The surface this binder covered on the bacterial ribonuclease VapC was mostly helical, with a hydrophobic patch bordered by charged and polar side chains.

Target sequence: MSDKYFLDTNIFVYSYDRSAKAKRSRAQELIESALQTHRGVISTQVLQEFLNVSTTKFAKRLTTHDSYRYLDSVLAPLCEVFPSVALYRSALELREETRYSFYDSLIIAAALHAGCTTLYSEDLRDGHNVRGLRIRDPFPGSV

Starting 64-residue minibinder: KFKFNTDLEDEEMEKQVEEILEYAKERVSPELLEEIKKFVEEHKDSPIFDFVLRIMLKKNGLVN

Predicted structure:
């Protein structure tokens, strides 16, 4: 069985950020690999966060029509983890264990529930190991 | 297979889109070609255009 990985929201944000060319290229590579191999996954939290940010915060915002296409082509095919009481209990336990925020702990909980061994995230501590889940910053260390 | 670059600016991207449509014309069904053309028309000004187009092309064996 091949190792599974989880993609945090910023990977999708950088995949369209033309001002950060190296991060954009790496993010696109990760997302394309996830779609091709089915080894990379997300949760409804990542899906919700991206849809919100891309329609409210981007300099060139996604229209509703664009959002439908991105949801159908990119986000939905990757989405494996859905809300549950068990997931939220796990997030609360992880928040106590790691001292990350609730929403960061919920991302970690989702990655663990999906059976991932790697969580790609820019915002969490690179190299941190949480219950066998290795958190990695996938982006170059420059700029 | 066609090399599709998502780092191009508007004018270069527009030329590349014309090139990939011509490349696809003899390699895909007329129905798929029309689907690709419809996507281009509907999303060419979208910030997700180039990346989602590449995903679509890759899914259909036109790019690596």
């Amino acid at each position: 069985m091949s190792d599974k990985y989880f993609l945090d929201t910023n990977i999708f944000v950088y995949s369209y950020d033309r001002s950060a060319k190296a991060k954009r290229s790496r993010a696109q590579e990760l997302i394309e690999s996830a779609l091709q191999t089915h080894r990379g996954v997300i949760s409804t939290q990542v899906l919700q966060e991206f849809l919100n940010v891309s329609t409210t915060k981007f300099a060139k915002r996604l229209t509703t029509h664009d959002s439908y296409r991105y949801l159908d082509s990119v986000l939905a095919p990757l989405c494996e983890v859905f809300p549950s009481v068990a997931l939220y209990r796990s997030a609360l336990e992880l928040r106590e264990e790691t001292r990350y925020s609730f929403y960061d702990s919920l991302i970690i909980a989702a990655a663990l529930h999906a059976g991932c061994t790697t969580l790609y995230s820019e915002d969490l501590r690179d190299g941190h190991n949480v219950r066998g889940l290795r958190i990695r910053d996938p982006f170059p260390g420059s700029v | 297979k066609f090399k599709f670059n998502t780092d191009l600016e508007d004018e270069e991207m527009e030329k590349q889109v014309e090139e990939i449509l011509e490349y696809a014309k003899e390699r895909v069904s007329p129905e798929l070609l029309e689907e690709i053309k419809k996507f281009v028309e509907e999303h060419k000004d979208s910030p997700i255009f180039d990346f989602v187009l590449r995903i679509m092309l890759k899914k259909n064996g036109l790019v690596n």

Nothing here was measured; all structures and binding effects were computational predictions. Each step mutated the current lead, and mutations carried forward only where noted.

Step 1 was L8G/R54K. Binder loop residue L8 made a backbone hydrogen bond to target R18, while R54, in helix 3, hydrogen-bonded to target Q28 and salt-bridged E32. With these mutations applied, binding was predicted to weaken. G8 only grazed R18, and K54 kept the salt bridge but lost Q28, so either missing hydrogen bond could have been responsible.

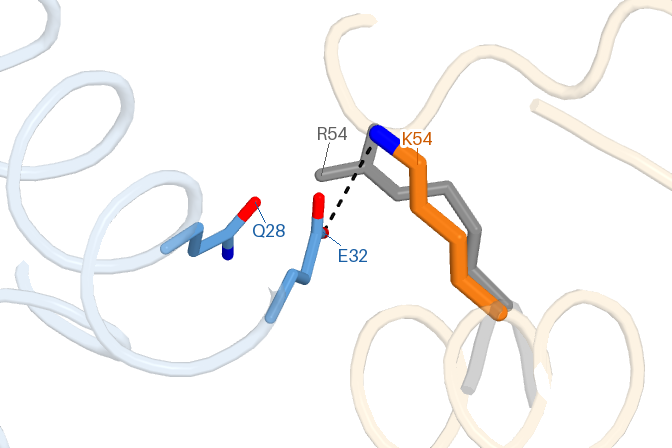
R54K with target Q28 and E32 (old side chain gray, new orange, target residues blue). Only one of the repeated predictions is pictured each time, with dashes for its possible hydrogen bonds; some don't hold up in repeat predictions, and the text doesn't count them.

Step 2, D7Y/F51R, replaced binder loop residue D7, which touched target K21 and salt-bridged R24, and helix 3's F51, which lay against target Q28, I31 and E32. Binding was expected to drop sharply. No reliable bound arrangement emerged, plausibly because a salt bridge vanished and a charge entered a partly hydrophobic site.

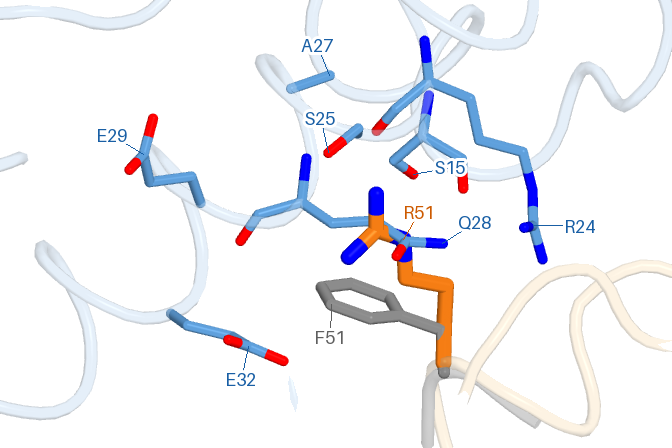
F51R laid onto the earlier pose, near target R24, Q28 and E32.

Step 3, I20L/E34K, changed positions in binder helices 1 and 2 that lacked steady target contact. It came out ahead in the prediction and became the current lead. Neither new residue engaged the target, although binder K58 now leaned on target E32. Any benefit was presumably indirect.

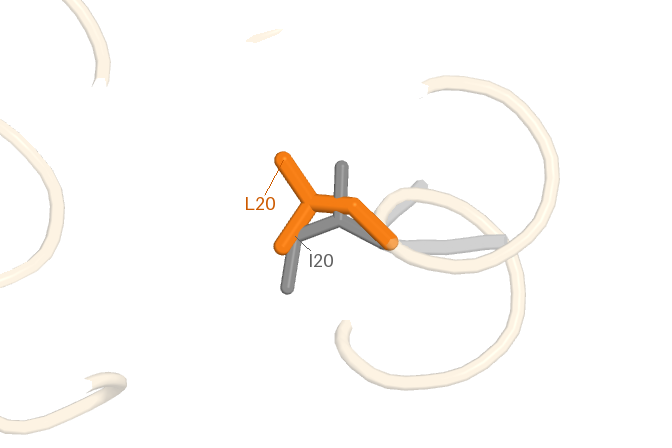
I20L, with no target residue close enough to draw.

Step 4 was F51M/M56F, both in helix 3. In the current lead, F51 contacted target S15, Q28, I31 and E32, while M56 brushed R69. Predicted binding was judged far worse. The binder had no dependable placement; flexible methionine may have replaced the ring poorly, or F56 may have crowded its surroundings.

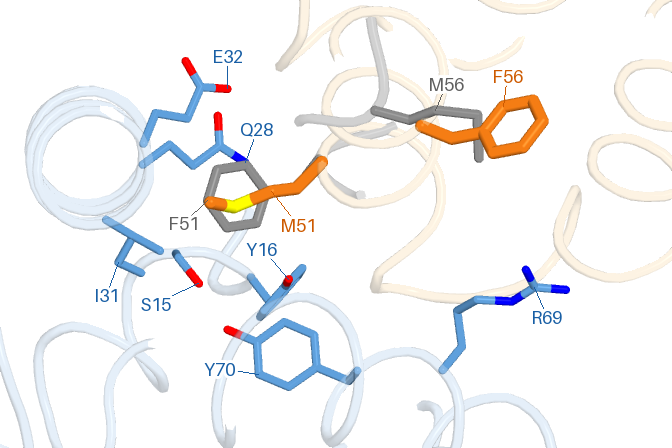
F51M/M56F with target residues including Q28, I31, R69 and Y70.

In step 5, E42D/K58E, binder E42 (helix 2) had hydrogen-bonded to target H65, and K58 (helix 3) had salt-bridged target E32. Once these were applied, the modelled interaction weakened. The shorter D42 hardly reached H65, and E58 put a negative charge beside E32, probably repelling it.

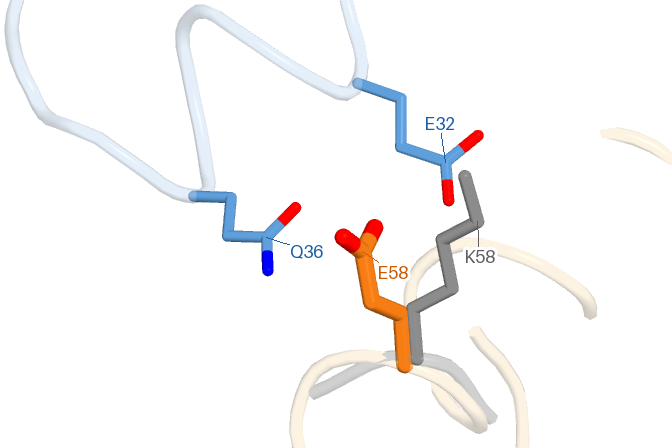
K58E with target E32 and Q36.

Step 6, D7L/F39W, altered the aspartate paired with target R24 and a helix 2 ring resting on target R69. Binding was expected to stay about level, so the current lead remained. L7 touched target K21 and S25, and W39 still covered R69. New packing may have offset the lost salt bridge.

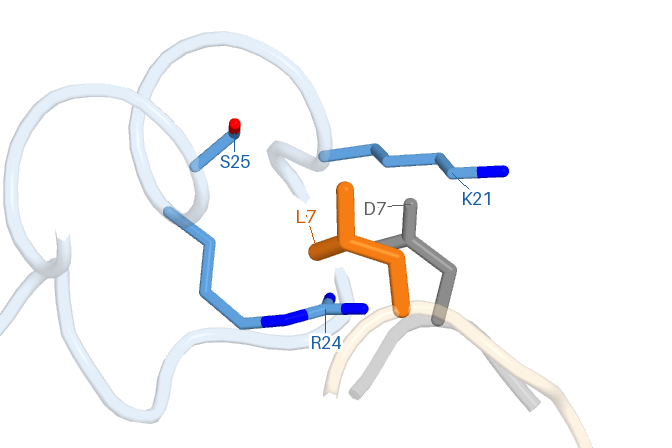
D7L with target K21, R24 and S25.

Step 7 was D45L/F51G. Binder loop residue D45 hydrogen-bonded through its backbone to target K60, and F51 sat against target I31 and its neighbors. The variant came out far behind in predicted binding. No convincing complex formed, likely because glycine left the ring's space empty, though D45L could have contributed.

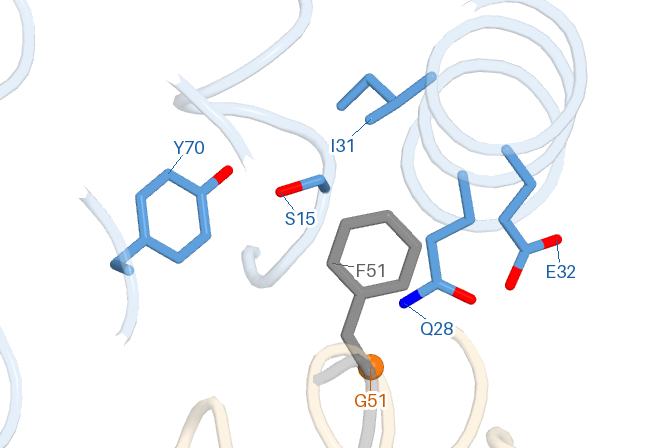
F51G laid onto the earlier pose, near target Q28, I31 and Y70.

Step 8, E35M/R54V, changed a helix 2 glutamate that skimmed target R69 and the arginine holding target Q28 and E32. Its computed binding was judged much worse. The binder's position became uncertain. Valine cannot make arginine's polar contacts and suits helices less well, which may explain the loss.

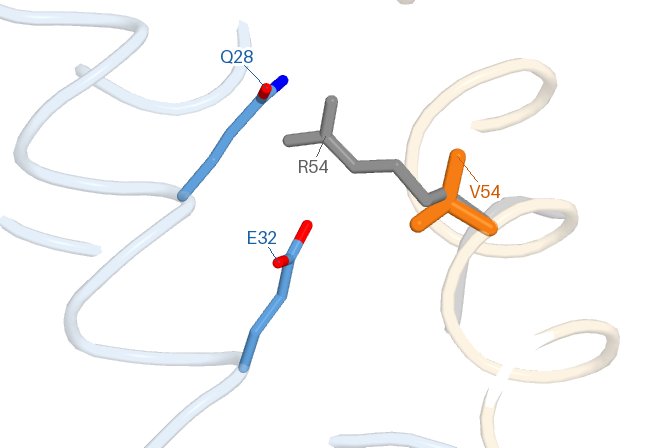
R54V with target Q28 and E32.

Step 9, D7N/F51Y, revisited the binder's salt bridge to target R24 and its ring on target I31. With both applied, binding was predicted to weaken greatly. N7 hydrogen-bonded to target R24 and S25, Y51 contacted Q28, I31 and Y70, and binder T6 lost its backbone bond to R24. These contacts hardly explained so large a drop; perhaps tyrosine's hydroxyl fitted poorly.

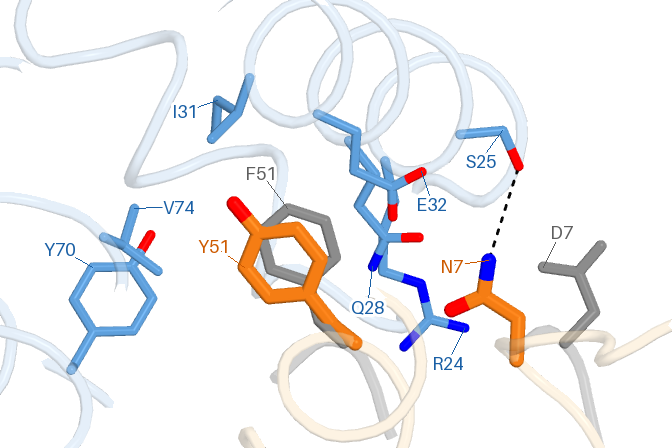
D7N/F51Y with target residues including R24, S25, I31 and Y70.

Step 10 was E42N/D50L. Binder E42 bonded to target H65, and D50, in helix 3, salt-bridged target R18 and R24. Binding was expected to decrease. N42 scarcely met H65 and L50 made no lasting contact. Binder E9 picked up R18, apparently too little compensation for the lost polar interactions.

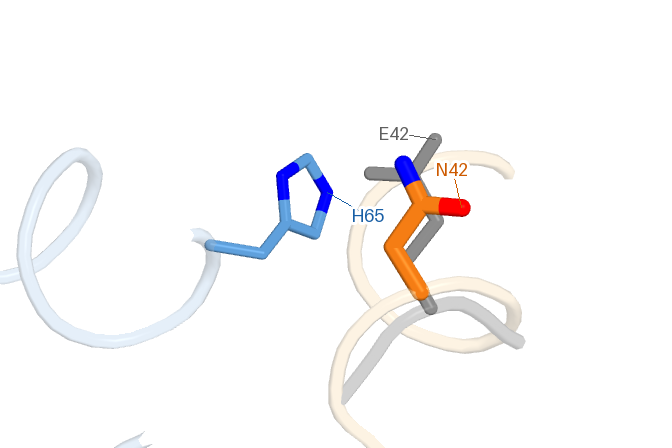
E42N with target H65.

Step 11, D45R/F51T, replaced the loop residue bonded to target K60 and the ring beside target I31. It finished far behind the current lead in the calculation. R45 kept the backbone bond, while T51 touched target Y16 and hydrogen-bonded to Q28 but no longer reached I31. A small polar group seemed a poor trade for broad packing.

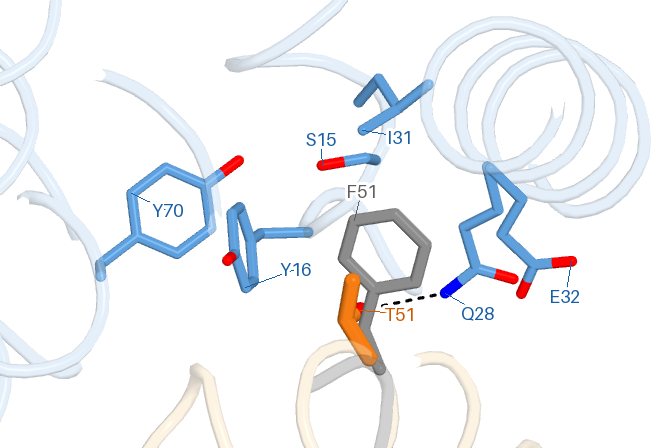
F51T with target residues including Y16, Q28 and I31.

Step 12, D45W/K58H, changed that same K60-bound loop position and the lysine paired with target E32. Predicted binding was judged worse. The backbone bond again survived, but H58 engaged target Q36 instead of E32, and binder R54 lost target Q28. As in step 5, this suggested that position 58 benefited from a positive charge.

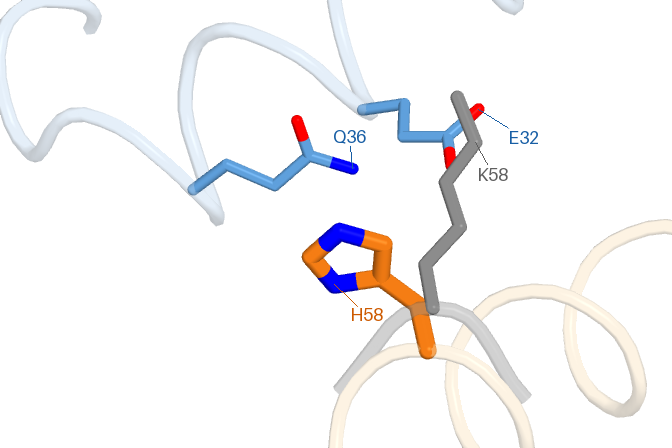
K58H with target E32 and Q36.

Step 13 was D7N/H43F. Binder D7 salt-bridged target R24, while H43, in helix 2, lay against target H65 and R69 and hydrogen-bonded to D66. With these applied, binding was predicted to strengthen greatly, and the variant became the current lead. N7 hydrogen-bonded to target R24, S25 and Q28, and F43 kept the packing without the D66 bond. An amide can both donate and accept hydrogen bonds, and phenylalanine is easier to bury than histidine, so either could have helped. D7N's presence here also pointed toward F51Y as the problem in step 9.

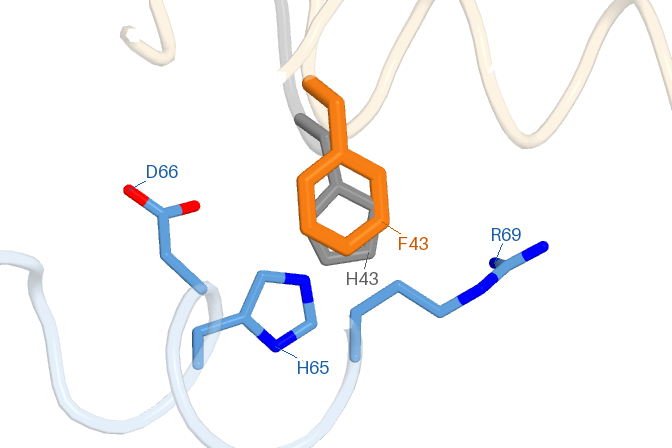
H43F with target H65, D66 and R69.

Step 14, I48Y/F51S, changed two helix 3 residues. I48 nestled among target Y16, L62, D66 and Y70, and F51 by now also touched Y70. Binding was expected to fall steeply. No trustworthy docking resulted, perhaps because tyrosine overfilled one site while serine underfilled the other.

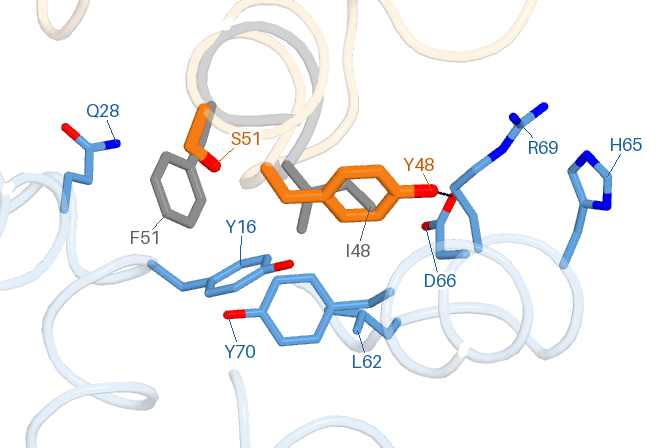
I48Y/F51S with target residues including Y16, L62, D66 and Y70.

In step 15, P47Y/I55Y, binder loop residue P47 had rested on target Y16 and L62, and helix 3's I55 on target L35. The variant came out far behind in predicted binding. It could not be placed reliably. Either tyrosine may have been too bulky, and losing proline may have loosened the loop.

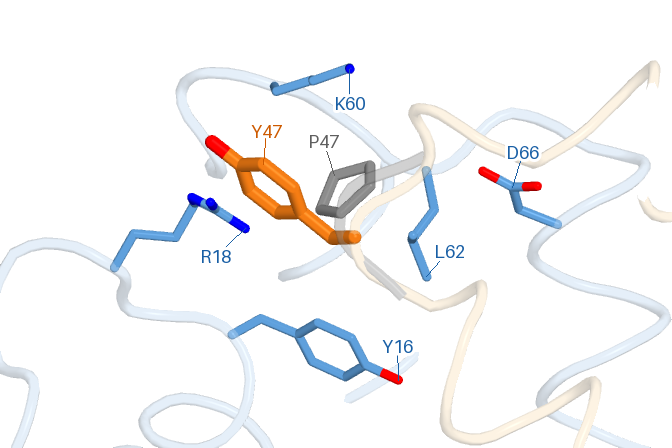
P47Y with target residues including Y16, K60 and L62.

Step 16 was F43H/V52T. Binder F43 covered target H65 and R69, while V52, in helix 3, lightly touched target R69, Y70 and S73. Modelled binding was judged worse. H43 kept the packing without regaining its D66 bond, and T52 had no steady contact. That fitted a preference for phenylalanine at 43, although V52T confounded the comparison.

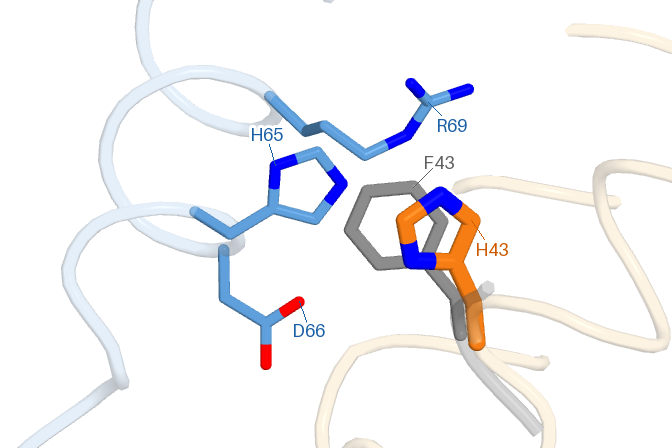
F43H with target H65, D66 and R69.

The best design overall came from step 13. It carried D7N/I20L/E34K/H43F, had a confidently modelled interface, and was predicted to bind far better than the start.

Final sequence: KFKFNTNLEDEEMEKQVEELLEYAKERVSPELLKEIKKFVEEFKDSPIFDFVLRIMLKKNGLVN

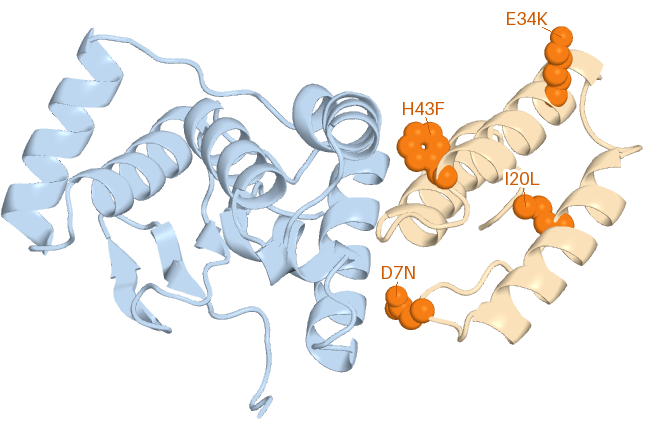
The final complex, with the target pale blue, the binder pale orange and side chains changed from the start as orange spheres.

For this target, the predictions favored a closely fitted hydrophobic center: binder P47 and I48 against target Y16 and L62, F51 against I31 and Y70, and I55 against L35. Every variant that replaced F51 fared far worse, though each carried a second mutation. Beside that center, they favored aromatic rings at binder 39 and 43 over target R69, with phenylalanine at 43 also covering H65.

Around the rim, they favored binder T6 and N7 hydrogen-bonding to the target's R24/S25/Q28 patch, S46 bonding to target D66, a retained aspartate at 50, and positive R54 and K58 facing target E32. The changes to avoid, on this paired evidence, were shrinking binder F51 or making it polar, crowding the center with tyrosines, stripping R54 of its polar contacts, and placing an acid next to target E32.